Design review of a minibinder against a cyanobacterial GCN5-related N-acetyltransferase

The binder covered a surface of helices and loops on a GCN5-related N-acetyltransferase from Cyanophyceae, where nonpolar side chains lay among an arginine, a histidine and several aspartates. All structures were predictions, and each verdict on binding was computed from them, with nothing measured.

Target sequence: MINIIKIDGSDDIRPCLAIRHEVFVLGQNVPLALEVDGLDNQSVHFLLYFDHNPIGTARLRFVNQGQDAKIERVAILSNYRSQGLGKQLMQFILDDLRENDTIKSVVLGAQIQVISFYQSLGFTVYGEVFLEAGIEHQMMRLMLKNAEF

Starting 91-residue binder: DKAKEELVKELEAEEKRSKPRTLSEQFADLVFYFELAKNGGEAETMLKYIKKMEDVAKKMAEKYGKKKENKEKGWEELKKKLEEWAKEKLQ

In silico complex, binder last:
Amino acid sequence: MINIIKIDGSDDIRPCLAIRHEVFVLGQNVPLALEVDGLDNQSVHFLLYFDHNPIGTARLRFVNQGQDAKIERVAILSNYRSQGLGKQLMQFILDDLRENDTIKSVVLGAQIQVISFYQSLGFTVYGEVFLEAGIEHQMMRLMLKNAEF
Amino acid sequence: DKAKEELVKELEAEEKRSKPRTLSEQFADLVFYFELAKNGGEAETMLKYIKKMEDVAKKMAEKYGKKKENKEKGWEELKKKLEEWAKEKLQ
Repeated sequence: MINIIKIDGSDDIRPCLAIRHEVFVLGQNVPLALEVDGLDNQSVHFLLYFDHNPIGTARLRFVNQGQDAKIERVAILSNYRSQGLGKQLMQFILDDLRENDTIKSVVLGAQIQVISFYQSLGFTVYGEVFLEAGIEHQMMRLMLKNAEF
Repeated sequence: DKAKEELVKELEAEEKRSKPRTLSEQFADLVFYFELAKNGGEAETMLKYIKKMEDVAKKMAEKYGKKKENKEKGWEELKKKLEEWAKEKLQ
């Protein structure tokens, strides 16, 4: 049974932070100073439960003067990967964002090895490759609004 | 902001009544409490959590040995950043 909830960063986001520590710090060797960036309290968070266990999370910030939503820190615990849960989490977030008339697009910085995953959700690559925590990334964007018609 | 500090106290009490936490969960808890204190402008509380995070980081280094030293080489960089944020609130 899958349940996804949206949590304001000033509410209890501890399960989100624990999942990120396990996945990024312990699992991917991301330095603590990069994982803890001071933006969590002001961000929106999503938490994915599988059979009542918190096993996935993502962080959402609004950038470009509120016109873009930036999805960050997408993480699924290793024992739960390859079951389509990451796609379900992303779809939930995108559906939530489509209800916000002020958001034009969704952006993210994708590690190179997962670009095809985000392409399957409609994201397209833009910009040049960049390094973050020693890992190659590219920016990706999905346009949300058809209201211009 | 006092309401957010009371929330942290309730969450800490609830945490003590629940199942044992891993070191990763303990560190994540402390990061959360620190960021709430930062948003509330509570510099003394921020300094308290920096000390607690350092204690947990040391336990993690002991538990994971030399392999974990590379994963935690950012603690001193993080500590400096956290202390600078707390200093900004001491004015």

Every swap was made in the binder, and each mutant was compared with the parent, the best design up to that point.

Mutant 1. The swaps were glutamate 42 to aspartate, lysine 51 to glutamate, methionine 60 to leucine and lysine 81 to glutamate. Only the last two sites had steady contacts: Met60 against target His21, and Lys81 hydrogen-bonded to the backbone of target Ala33 and Val36. Predicted affinity was far lower. Glu81 lost those bonds, a plausible cause, since a carboxylate cannot donate to backbone carbonyls.

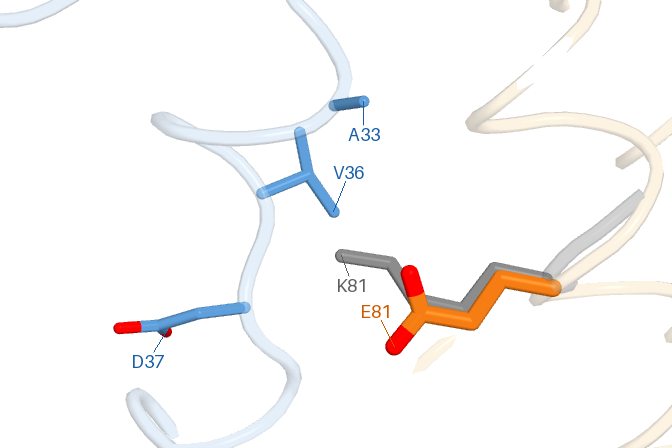
Lysine 81 to glutamate (old side chain gray, new orange) beside target Ala33, Val36 and Asp37 (blue). Throughout, dashed lines are the polar contacts of just the one model drawn; a bond that most other predictions lack is treated as absent in the text.

Mutant 2. Methionine 60 to leucine alone altered the helix 3 contact with target His21. The mutant ranked better and became the parent. Leu60 met the same histidine, perhaps with less flexibility to give up on binding.

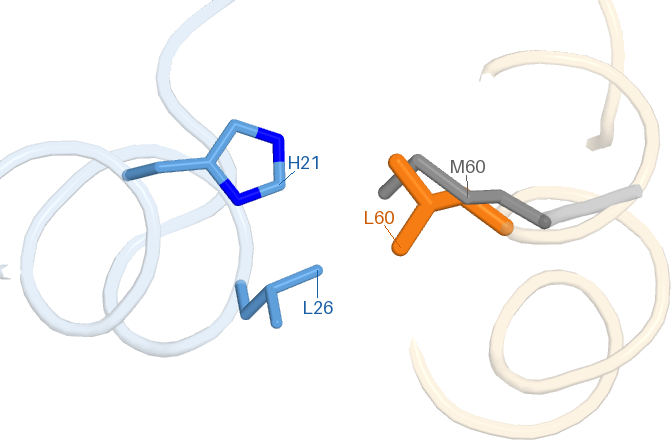
Methionine 60 to leucine, with target His21 and Leu26.

Mutant 3. Glutamate 25 to phenylalanine, phenylalanine 32 to tryptophan and leucine 78 to tyrosine came together. Glu25 had grazed target Ala18, Phe32 had covered target Asp11 through Arg14, and Leu78 had rested on target Leu32, Ala33 and Val36. The modelled interaction got much weaker. No reliable placement emerged, possibly because the larger rings crowded the interface.

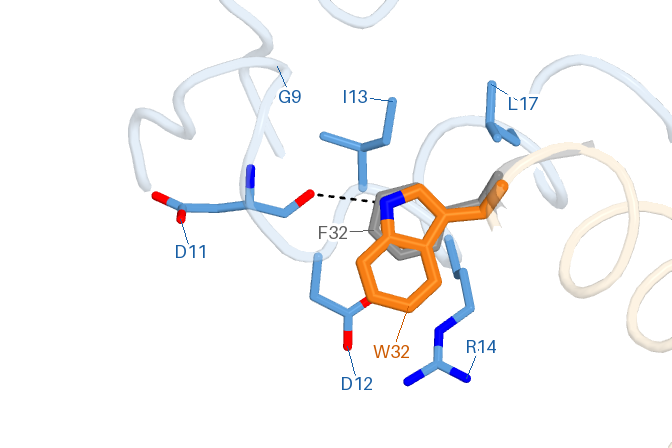
Phenylalanine 32 to tryptophan, with target Asp11 through Arg14.

Mutant 4. This combined glutamate 14 to aspartate, alanine 28 to glutamate, aspartate 29 to glutamate and phenylalanine 32 to arginine. Ala28 had sat against target Leu17 and Ala18; the others had touched target Arg14, Glu14 only lightly. It ranked far worse, and its docking was uncertain. Charges at the formerly nonpolar positions 28 and 32 were likely culprits.

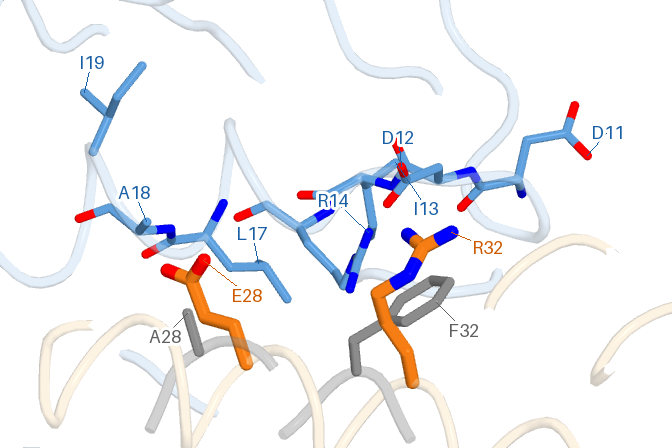
Phenylalanine 32 to arginine and alanine 28 to glutamate, overlaid on the parent's pose near target Arg14, Leu17 and Ala18.

Mutant 5. Aspartate 29 to glutamate, leucine 60 to methionine and lysine 81 to glutamate changed contacts with target Arg14, His21 and the Ala33 and Val36 backbone, respectively. Predicted affinity fell sharply, leaving no trustworthy pose. Undoing the helpful leucine and removing the lysine donor probably both contributed.

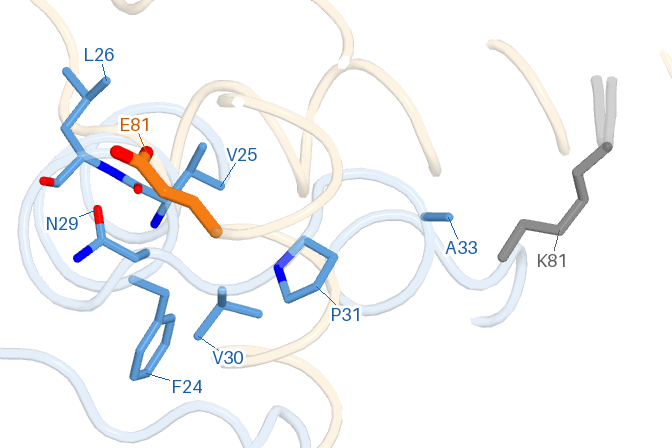
Lysine 81 to glutamate, overlaid on the parent's pose, with target Val30, Pro31 and Ala33.

Mutant 6. Phenylalanine 32 to tryptophan alone enlarged the helix 2 ring lying over target Asp11 through Arg14. The modelled interaction got weaker. Trp32 also reached target Ser10, but binder Glu35 and Asn39 lost contacts with target Asn41, suggesting that the extra bulk shifted the helix.

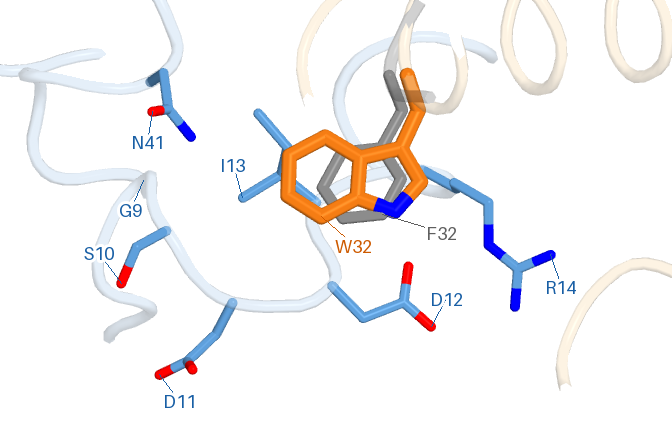
Phenylalanine 32 to tryptophan, with target Gly9 through Arg14 and Asn41.

Mutant 7. Alanine 28 to aspartate replaced the helix 2 methyl facing target Leu17 and Ala18. The result ranked far worse and could not be docked with confidence. This nonpolar spot probably offered a carboxylate neither room nor compensation for lost water.

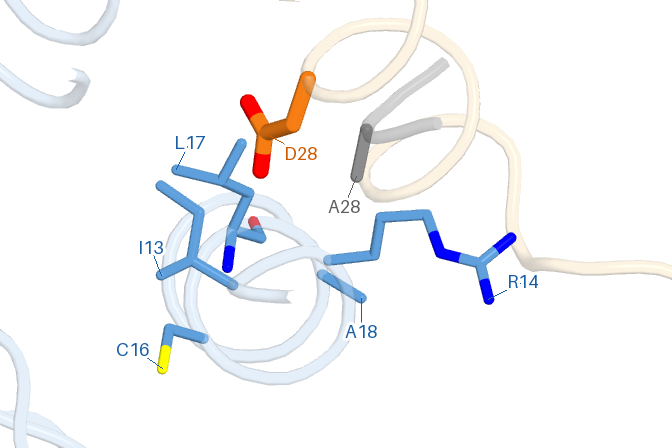
Alanine 28 to aspartate, overlaid on the parent's pose by target Leu17 and Ala18.

Mutant 8. Asparagine 39 to tyrosine changed a residue late in helix 2 that had leaned on target Asn41. Predicted affinity was much lower. Without a dependable pose, crowding by the ring remained a guess.

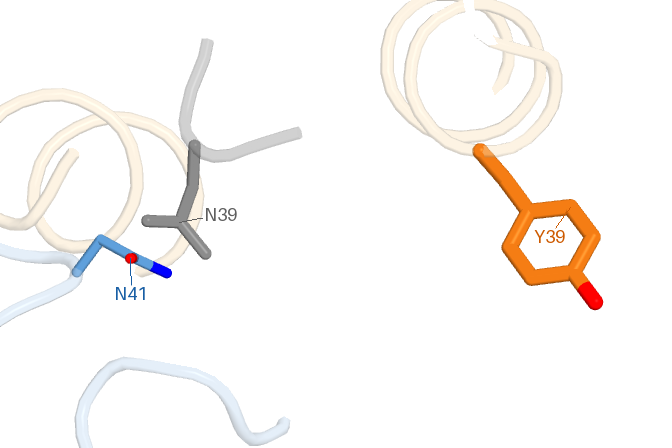
Asparagine 39 to tyrosine, overlaid on the parent's pose near target Asn41.

Mutant 9. The swaps were aspartate 29 to asparagine, leucine 36 to serine and glycine 65 to proline. Asp29 had lain against target Arg14, Leu36 had brushed target Ser10 and Asn41, and Gly65 had no lasting contact. The modelled interaction got stronger, and all three were carried forward. Binder Asn29 stayed against target Arg14, while on helix 1 Lys4 and Glu14 gained salt bridges to target Asp11 and Arg14, respectively. This comparison alone could not apportion the credit.

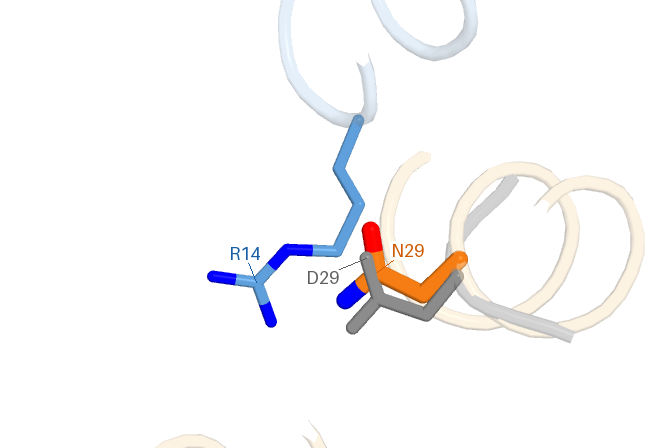
Aspartate 29 to asparagine, with target Arg14.

Mutant 10. Lysine 4 to arginine, glutamate 14 to serine and arginine 21 to lysine followed. Lys4 had engaged target Ser10 and Asp11, Glu14 had paired with target Arg14, and Arg21 had lain near that same positive charge. Predicted affinity was essentially unchanged, and the parent stayed. None of the replacements made steady contact, so the salt bridges perhaps mattered little, or reduced repulsion offset their loss.

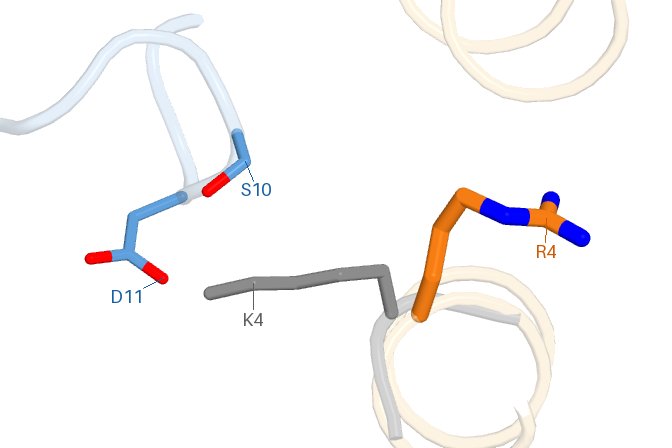
Lysine 4 to arginine, with target Ser10 and Asp11.

Mutant 11. Glutamate 14 to asparagine and glutamate 15 to arginine accompanied phenylalanine 27 to serine. Glu14 had bridged to target Arg14, Glu15 had skimmed it, and Phe27 had contacted target His21 and Leu32. This ranked far worse. Ser27 no longer reached Leu32 and helix 1 lost contacts, including the Arg14 bridge; reduced nonpolar packing was a likely contributor.

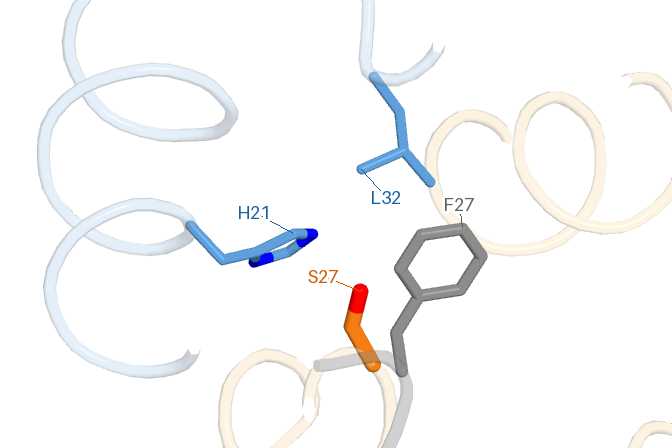
Phenylalanine 27 to serine, with target His21 and Leu32.

Mutant 12. This joined phenylalanine 32 to tyrosine, asparagine 39 to methionine and leucine 78 to isoleucine. Phe32 had touched target Asp11, Ile13 and Arg14, Asn39 had hydrogen-bonded to target Asn41, and Leu78 had covered target Leu32, Ala33 and Val36. Predicted affinity dropped steeply. No credible complex was available to show which swap was responsible.

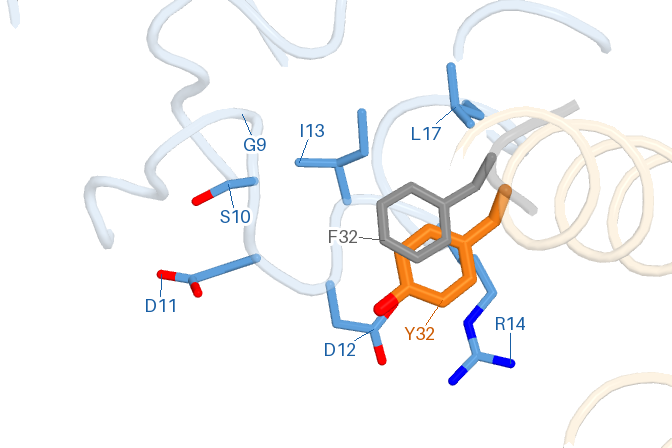
Phenylalanine 32 to tyrosine, with target Gly9 through Arg14.

Mutant 13. Asparagine 39 to glycine removed the side chain bonded to target Asn41. It ranked about level with the parent, which was retained. Gly39 made no steady contact and binder Lys4 lost its bonds to the target, suggesting that these interactions were dispensable.

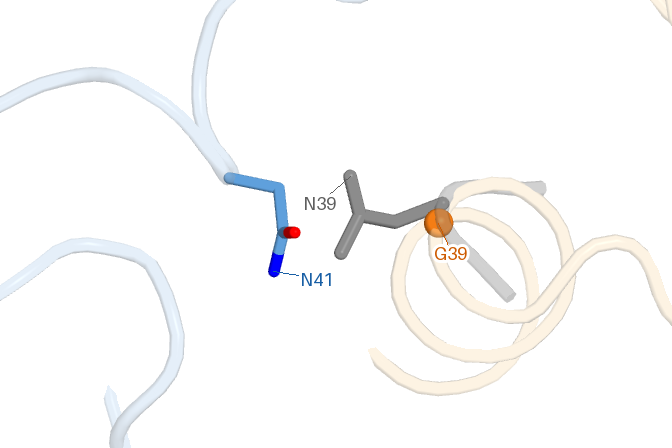
Asparagine 39 to glycine, with target Asn41.

Mutant 14. Glycine 40 to alanine added a methyl at a helix 2 site without lasting target contact. The modelled interaction held steady, and the swap was set aside. Ala40 also stayed clear of the target, which probably explained the indifference.

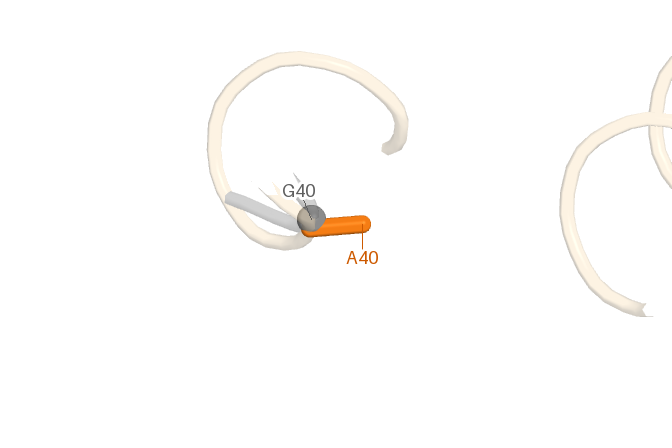
Glycine 40 to alanine, with no target residue close enough to draw.

Mutant 15. Serine 36 to leucine restored the original residue where serine had grazed target Asn41. Predicted affinity hardly moved, so Ser36 remained. Leu36 only brushed target Ser10 and Asn41, making this position an unlikely source of the gain in mutant 9.

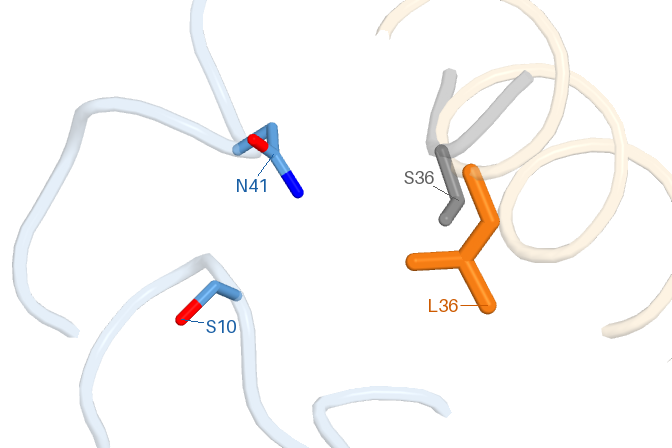
Serine 36 to leucine, with target Ser10 and Asn41.

Mutant 16. The swaps were asparagine 39 to glycine, glycine 40 to alanine, glutamate 42 to isoleucine and lysine 71 to leucine. Asn39 had bonded to target Asn41 and Lys71 had just reached target Leu26; the others had no steady contact. The mutant ranked better and became the parent. Leu71 on helix 4 settled against Leu26, binder Lys67 bonded to that residue's backbone, and binder Ser24 to target Glu22. The leucine pairing was a plausible cause, though never tested alone.

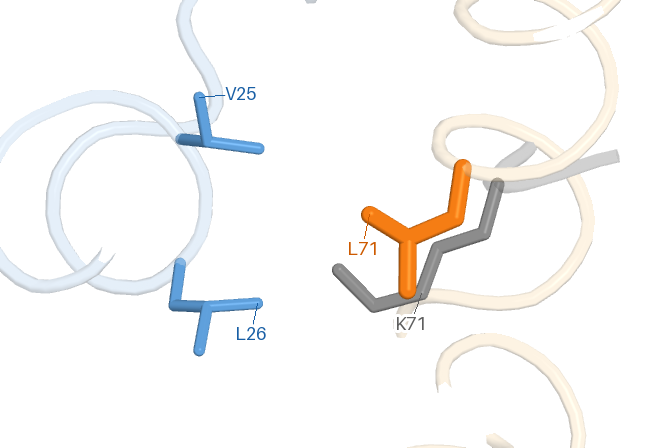
Lysine 71 to leucine, with target Val25 and Leu26.

Mutant 17. This combined glutamate 14 to tryptophan, glutamate 25 to leucine, glycine 74 to tryptophan and leucine 78 to isoleucine. Glu14 had paired with target Arg14, and Glu25 had skimmed target Ala18. Gly74 had bordered the target Leu32 patch that Leu78 covered. The modelled interaction became far weaker. Trp74 spread over target Val25 and Asn29 through Leu32, but binder Ser24 lost its hydrogen bond to target His21 and Leu60 lost its packing there. The added bulk may have levered the binder away from that histidine.

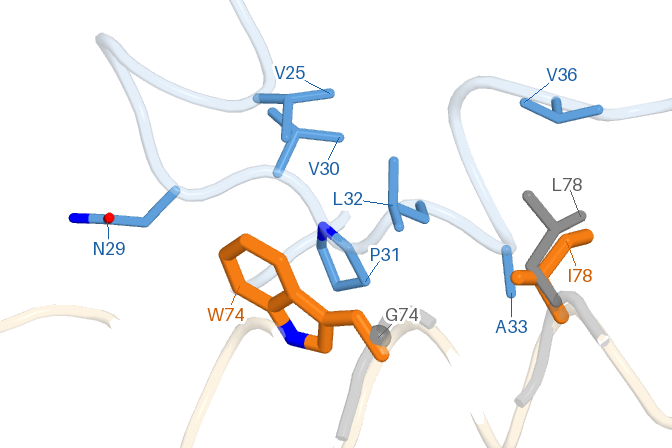
Glycine 74 to tryptophan and leucine 78 to isoleucine, with target Val25, Asn29 through Ala33, and Val36.

Mutant 18. Asparagine 29 to aspartate returned a charge to the binder position resting on target Arg14. Predicted affinity was lower. Asp29 kept that packing, so the contacts did not explain the drop, but the result supported a role for asparagine in mutant 9.

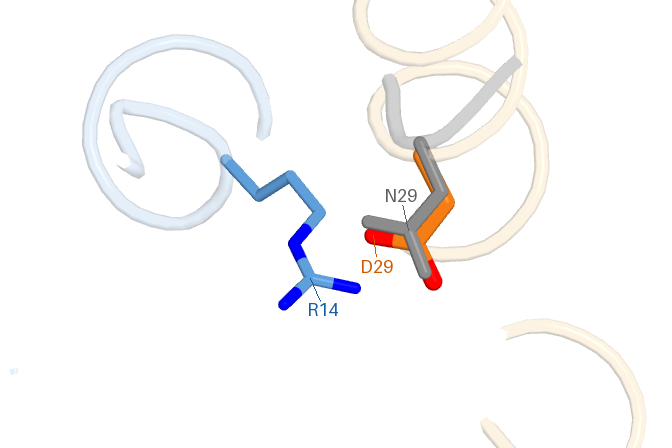
Asparagine 29 to aspartate, with target Arg14.

Mutant 19. The swaps were phenylalanine 27 to tyrosine, alanine 28 to glycine, tyrosine 33 to arginine and glutamate 77 to leucine. Phe27 had met target His21 and Leu32, and Ala28 target Leu17 and Ala18; Tyr33 had hydrogen-bonded to target Arg14, and Glu77 had grazed target Ala33. It ranked far worse. Tyr27 additionally reached target Val36, but Gly28 scarcely met its neighbors and Arg33 put a positive charge beside Arg14. Lost packing and repulsion probably outweighed any gain.

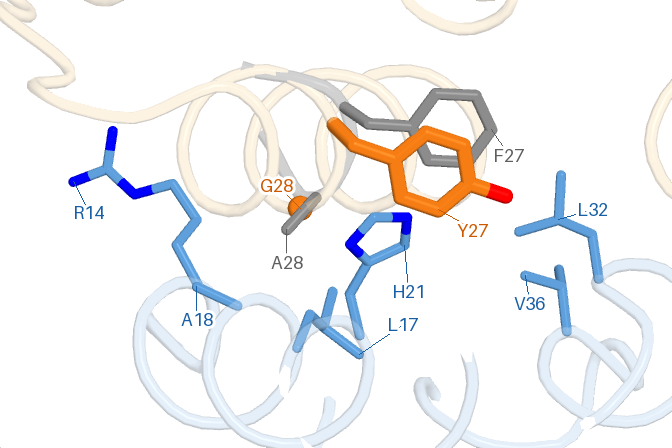
Phenylalanine 27 to tyrosine and alanine 28 to glycine, with target Leu17, Ala18, His21, Leu32 and Val36.

The best design was mutant 16, which had a confidently predicted interface and ranked far better than the start.

Final sequence: DKAKEELVKELEAEEKRSKPRTLSEQFANLVFYFESAKGAGIAETMLKYIKKMEDVAKKLAEKYPKKKENLEKGWEELKKKLEEWAKEKLQ

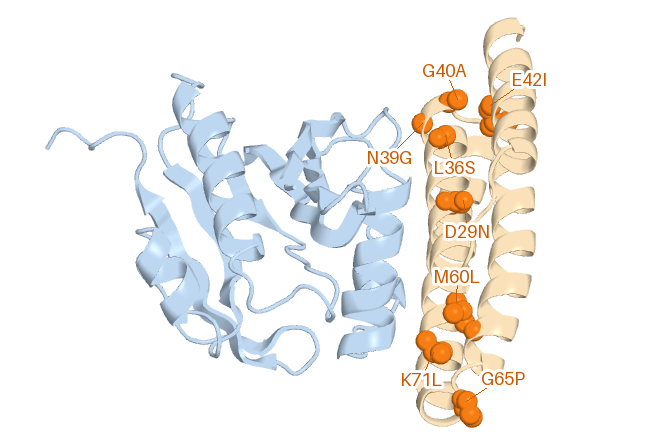
The final complex, with the target pale blue, the binder pale orange and side chains that differ from the start as orange spheres.

The predictions favored a closely fitted helix 2: a small nonpolar Ala28 against target Leu17 and Ala18, Phe32 over target Asp11 through Arg14, and a neutral Asn29 beside that arginine. On helix 3, leucine was preferred to methionine at position 60, against target His21. Single swaps supported each of these choices.

Less direct evidence favored aromatic Phe27 on target His21 and Leu32, and hydroxyl-bearing Ser24 and Tyr33 bonding to target His21 and Arg14, respectively. On helix 4, it favored Leu71 on target Leu26, Leu78 on target Leu32, Ala33 and Val36, and a donor such as Lys81 for the nearby target backbone. Binder position 36 and the Lys4 salt bridge appeared to matter little. The predictions argued against aspartate at binder positions 28 and 29, tryptophan at 32 and tyrosine at 39, and more tentatively against glutamate at 81, arginine at 32 or 33, and bulk that gained new contacts at the expense of those with target His21.